Q: How can a small protein satisfy the backbone hydrogen-bonding groups along a target's strand while also covering the greasy side chains beside it? The target is the bacterial addiction module toxin RelE, and the binder is a 79-residue minibinder.

Target: MKANEPNDFAVMKQLFPAVDKVGKFHVFDIGGNKIRLIAVVMYRAKKVYIRHVLSHSEYDKGCWKED

Starting binder: SPYSVKVEFKDGKITAEIVFVASNIKPAAGRRFMKRRMKALVRIRFDKSLSDKQKARRAKRLQRSLSRQLRRVMRENPQ

Here is the predicted structure of the unmutated complex.
Amino acid sequence: MKANEPNDFAVMKQLFPAVDKVGKFHVFDIGGNKIRLIAVVMYRAKKVYIRHVLSHSEYDKGCWKED
Amino acid sequence: SPYSVKVEFKDGKITAEIVFVASNIKPAAGRRFMKRRMKALVRIRFDKSLSDKQKARRAKRLQRSLSRQLRRVMRENPQ
């Protein structure tokens, strides 16, 4: 029926314009593209789980996607 | 109040969990809290002067500090 989640990411993007959604993950760009912070955001449960804090080279290796 | 913050450094990895009230807090206050948390996690992860044990201790201190901050932000910035 009504989806609550599409608007939730739009609000997050307004707060953090550099955030991207990649599969189940939110990817935050911190420090002028030097650091990527990978999170799972459960909007209905009001929980944010920070799963990885990576350099851009670690991010490019892609191992965080297996989490 | 169902506010909680967990922060852990283990096996070379820093992780965190935040649970906060469903009610809207003022967006700017939420953004500031989230930014402060993110920056604090980055500092611990990449501080080359700290051993893993020191990072774990720092994560526990951060957990307590962020828990106090979250309660304050929620109290001072209600919907």

A: The starting binder pairs its second strand with the target's strand and lays its first helix over the neighbouring hydrophobic surface. All structures and outcomes here are computed rather than measured, so real binding may differ. Each candidate is built on and compared with the reference, the best design so far.

Q: What does I18Y do on the binder's pairing strand?

A: It is predicted to be strongly advantageous, and becomes the reference. Tyrosine keeps the backbone hydrogen bond with target V48 and also reaches target I50. Nearby, binder F20 gains contacts with target P6, V41 and K46. The benefit may come from fuller packing around the paired strands.

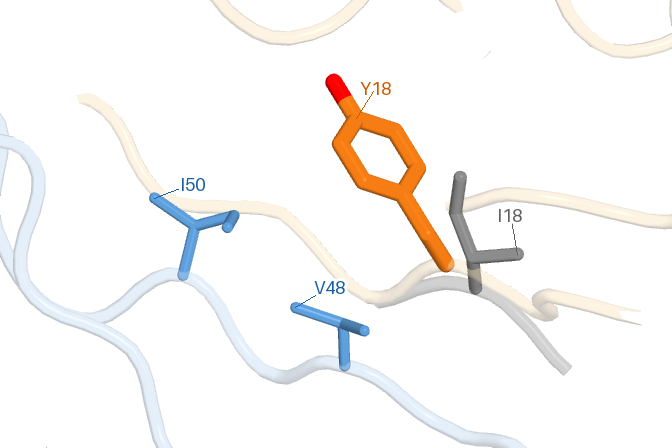
I18Y is shown with target V48 and I50, with the old side chain gray, the new one orange and target residues blue. Here and below, any dashes link polar atoms that lie close in one sampled model; a bond that most other predictions lack is treated as absent in the text.

Q: And Y18V at the same position?

A: The prediction is severely damaging, so tyrosine stays. Valine holds the backbone bond to target V48 but loses target I50, and binder F20 gives up its added contacts. Binder V21 and R37 now touch target K46 and I50 respectively, apparently without compensating. Valine suits strands, but may be too short here.

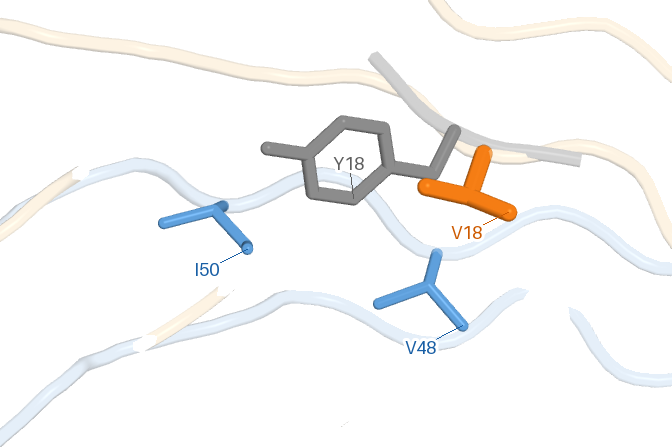
Y18V is shown beside target V48 and I50.

Q: What about R45M in the binder's helix?

A: That is predicted to be very damaging. Arginine hydrogen-bonds to the backbone of target V53, rests against that residue and forms a salt bridge with target E58. Methionine has neither the charge nor a side-chain donor, which may be why this candidate cannot be placed reliably on the target.

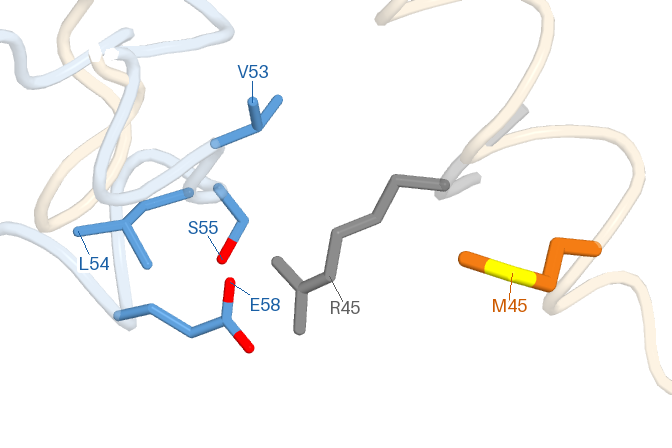
R45M is overlaid on the reference pose near target V53, L54, S55 and E58.

Q: How do E17I and A22Q fare together?

A: They are expected to be highly damaging. In the reference, binder E17 forms a salt bridge with target K47 and lies against Y49, while the backbone of binder A22, in the loop, bonds to target N4. The candidate's placement is uncertain. Losing the charge pair is a plausible cause, but neither edit is isolated.

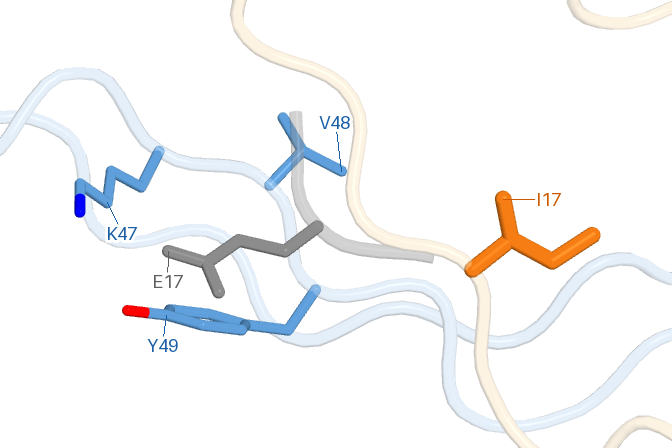
E17I is overlaid on the reference pose beside target K47, V48 and Y49.

Q: Suppose I14L in the strand comes with M38K in the helix?

A: The pair is predicted to be severely damaging, with no dependable bound arrangement. Binder I14 ordinarily touches target V53, and binder M38 sits among target F16, F28, I30 and L37. Burying a lysine's charge in that oily patch is probably costly, though the changed branching at binder position 14 could contribute.

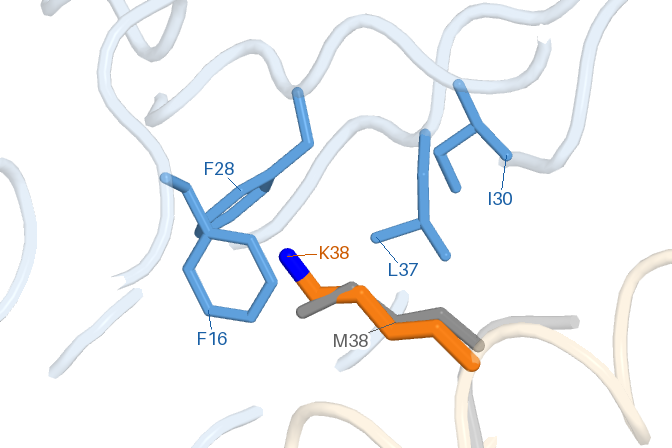
M38K is shown among target F16, F28, I30 and L37.

Q: What happens with V21L and A22P in the binder's loop?

A: These are predicted to be advantageous, and both enter the reference. Binder V21 has no consistent partner, whereas leucine reaches target Y43 and K46. Proline trades the backbone bond to target N4 for contact with M12 and L15 on a target helix. Added nonpolar packing, perhaps with a stiffer loop, could explain their joint gain.

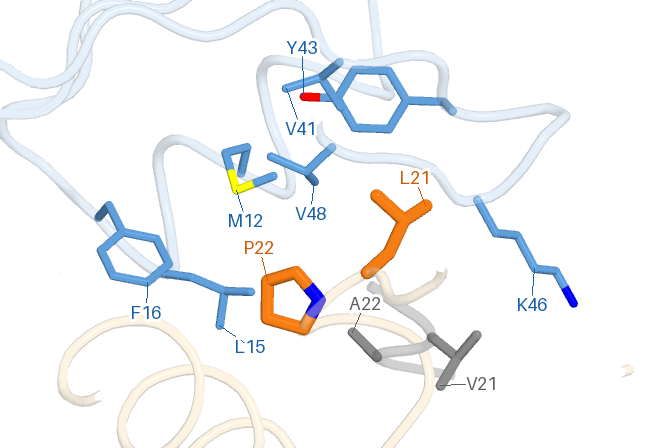
V21L and A22P are shown near target M12, L15, Y43 and K46, with the old binder overlaid on the new pose.

Q: And V19Q in the strand with L41M in the helix?

A: They are predicted to be tolerated, with little change, and are not carried forward. Glutamine keeps valine's contact with target K47 and adds hydrogen bonds to the backbone of target A45 and K46. Methionine touches target I50 as leucine does. The new bonds may only repay the cost of displacing water.

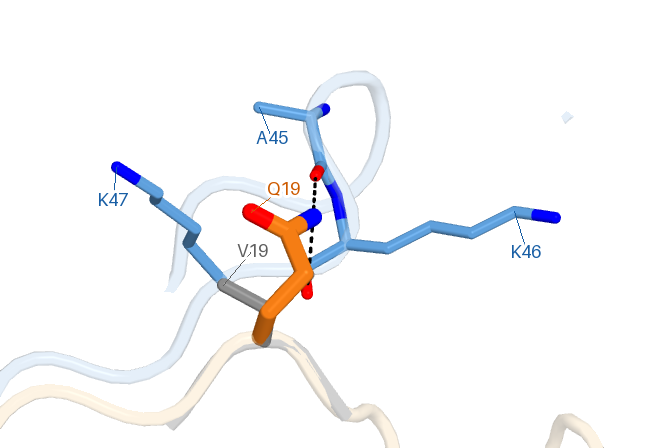
V19Q is shown with target A45, K46 and K47.

Q: What if the helix takes two tyrosines, R45Y and F46Y?

A: A strongly damaging result is predicted. Binder Y45 still touches target V53 but lacks arginine's hydrogen bond and salt bridge. Binder Y46 also keeps target V53, exchanging packing against I35, L54 and S55 for hydrogen bonds to the target's S55 backbone and E58. Binder T15 loses target R51. The new polar contacts seem a poor substitute for what goes.

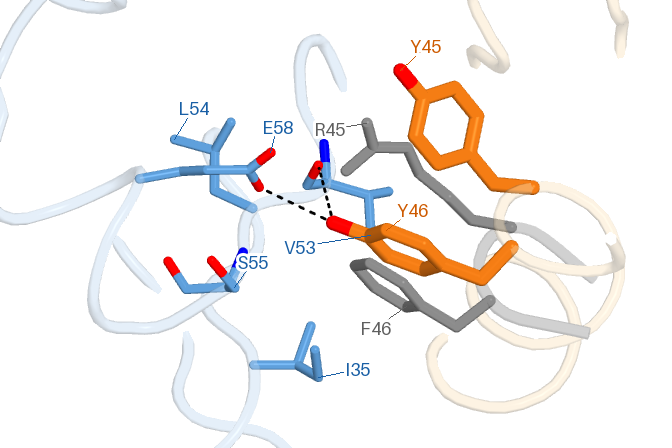
R45Y and F46Y are shown with target I35, V53, L54, S55 and E58.

Q: How does E17D with F46L compare?

A: It is predicted to be very damaging, and its position on the target is unresolved. Both edits preserve chemical class but reduce size. Aspartate may reach target K47 less readily, and leucine may cover less of target I35, V53, L54 and S55 than the phenylalanine ring does. Either could be responsible.

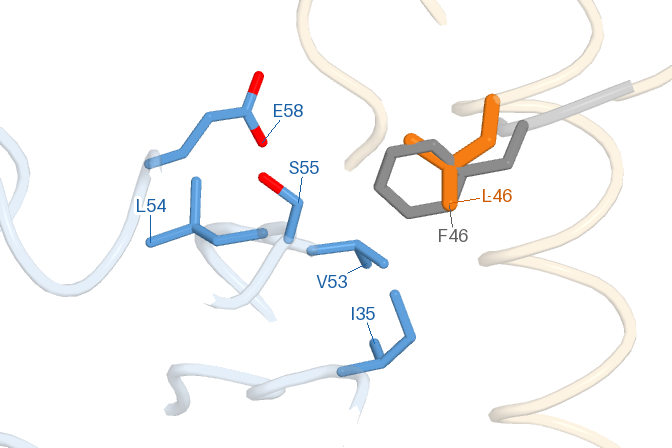
F46L is shown near target I35, V53, L54, S55 and E58.

Q: What comes of Y18Q together with R31V?

A: The computed outcome is severely damaging. Binder Y18 lies against target V48 and I50, while binder R31, on the helix, touches target L15 and F16 and bonds to the L15 backbone. No trustworthy arrangement emerges for the candidate. Glutamine may be too polar for its neighbours, or valine too short to replace arginine.

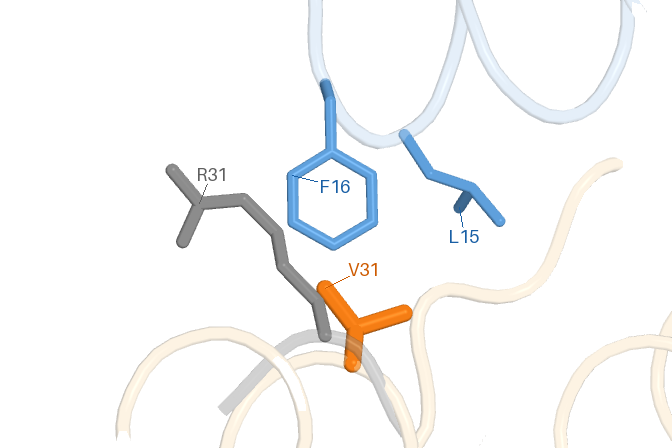
R31V is shown beside target L15 and F16.

Q: And E17T with F20G?

A: These are predicted to be highly damaging. Threonine loses the salt bridge to target K47 and only grazes V48 and Y49. Glycine preserves the backbone bond to target K46, but the binder shifts, and its F46 leaves target V53. The missing charge and a more flexible loop could both unsettle the fit.

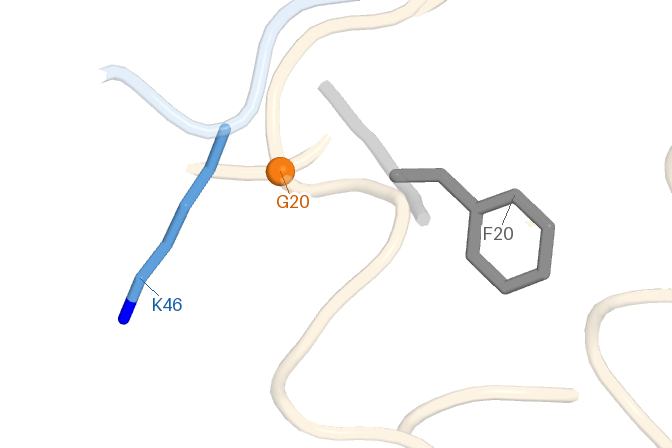
F20G is shown with target K46.

Q: What about K13H in the strand and L41Y in the helix?

A: The expected effect is strongly damaging. Binder K13 only brushes target R51 and H52, and histidine has no lasting contact. Tyrosine retains leucine's contact with target I50, while binder V42 gains target I30. These modest contact changes do not explain so large a loss.

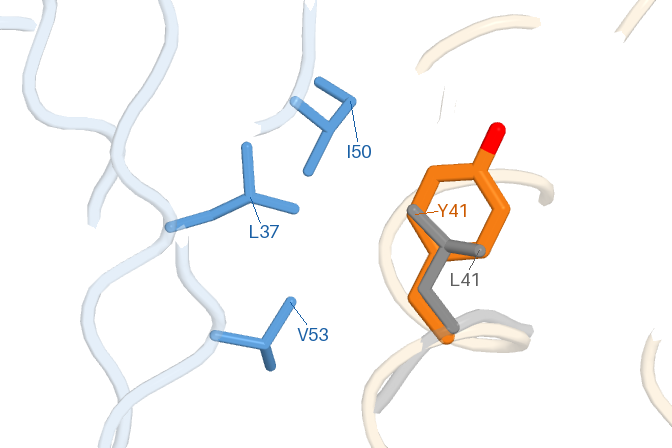
L41Y is shown among target L37, I50 and V53.

Q: How does E17I fare when paired with S23Y in the loop?

A: This candidate is predicted to be very damaging too, with no clear placement. Binder S23 merely skims target V11 and L15, and isoleucine cannot replace the salt bridge to target K47. Each candidate that replaces binder E17 fares much worse, suggesting that glutamate matters, although a second edit always clouds the attribution.

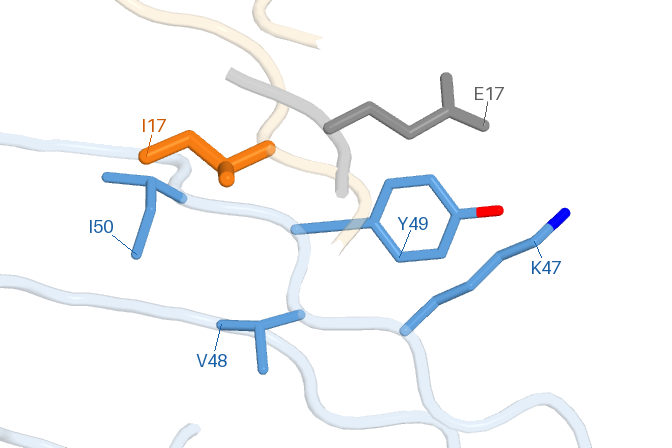
E17I is shown alongside target K47, V48, Y49 and I50.

Q: What happens with Y18I and the helix edit R37V?

A: Together they are predicted to be advantageous, giving a new reference. Isoleucine keeps the backbone bond to target V48, though not tyrosine's packing there, and touches target I50, unlike in the starting design. Valine lightly meets target I50, where the reference's arginine has no regular contact, and binder K35 gains target F16. The preference at binder position 18 may depend on its surroundings, but neither edit can take the credit alone.

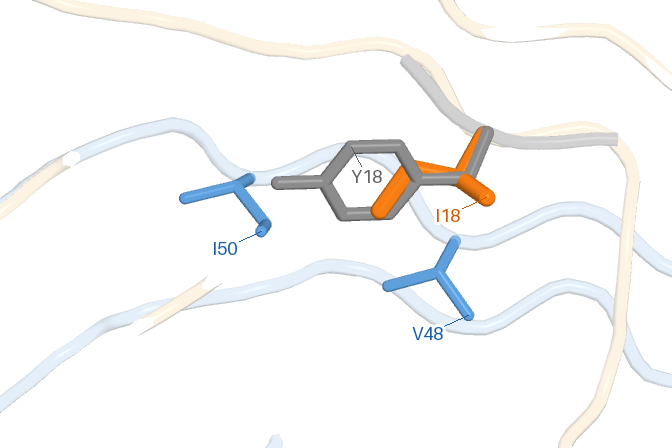
Y18I is shown with target V48 and I50.

Q: And V42M on the helix?

A: It is predicted to be tolerated, about level with the reference, which keeps valine. Valine touches target I35 and V53, but methionine retains only I35, and binder R45 stops packing against target V53. The longer side chain seems to offer no net benefit.

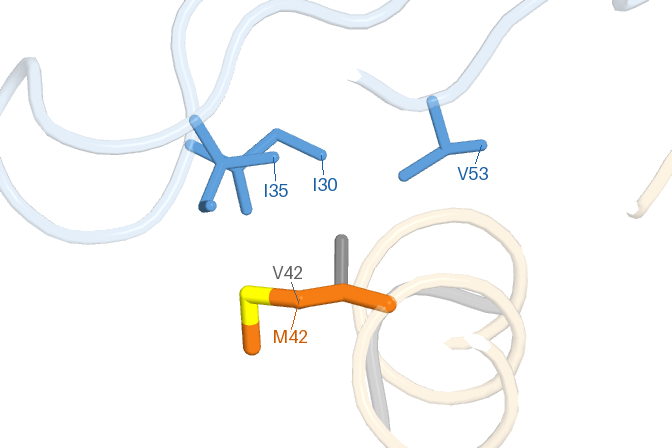
V42M is shown near target I30, I35 and V53.

Q: What do R31K and R45K do?

A: The pair is expected to be tolerated, with no appreciable change, so the arginines stay. Binder K31 keeps target F16 and adds packing and a hydrogen bond to the backbone at target L15. Binder K45 retains the bond to target V53's backbone and the E58 salt bridge, although binder positions 42, 45 and 46 lose packing against V53. Set beside R45M, this suggests that a positively charged donor matters more than arginine itself.

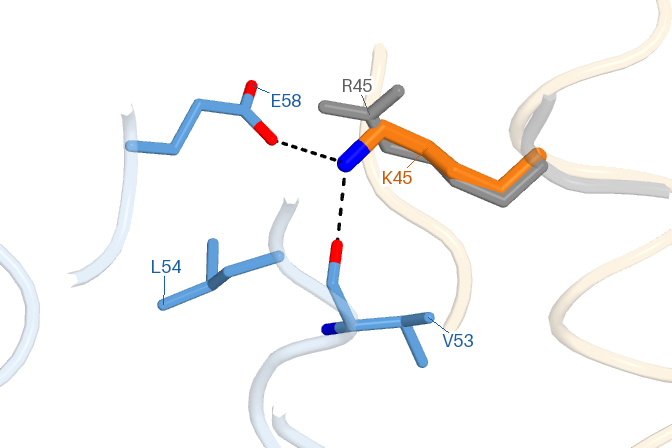
R45K is shown with target V53, L54 and E58.

Q: Which design ranks best overall?

A: The reference that differs from the start by V21L, A22P and R37V, with isoleucine again at position 18. That combination is predicted to be strongly advantageous over the starting binder.

Its sequence is: SPYSVKVEFKDGKITAEIVFLPSNIKPAAGRRFMKRVMKALVRIRFDKSLSDKQKARRAKRLQRSLSRQLRRVMRENPQ

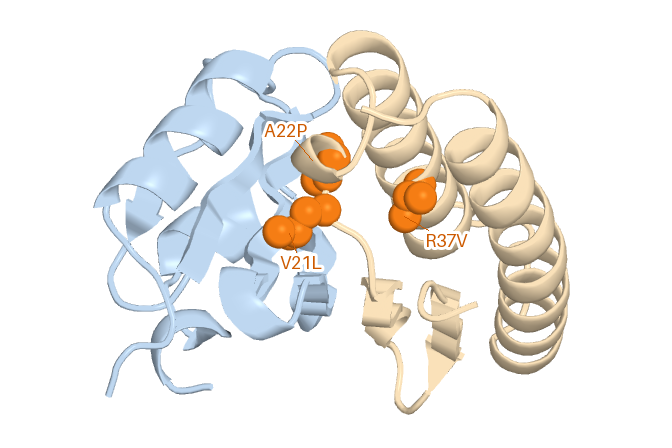
The whole final complex is shown with the target pale blue, the binder pale orange and side chains that differ from the start as orange spheres.

Q: So what does this target want from a binder?

A: The predictions favor backbone pairing from binder positions 16, 18 and 20 to target I50, V48 and K46. Along that stretch they prefer glutamate at 17, facing target K47, and a largely nonpolar side chain at 18 that reaches target I50, either tyrosine or isoleucine depending on context. In the binder's loop, leucine at 21 and proline at 22 together extend the packing.

On the binder's helix, they favor methionine at 38 in the hydrophobic patch around target F28, phenylalanine at 46 over target I35 and L54, and arginine or lysine at 45 for target E58 and the V53 backbone. Binder positions 19, 31, 41 and 42 allow some variation.

They disfavor valine at 18 and an uncharged residue at 45. On the weaker evidence of paired edits, they also argue against replacing binder E17 or F46, and against glutamine at 18, glycine at 20, a charge at 38 or tyrosine at 41.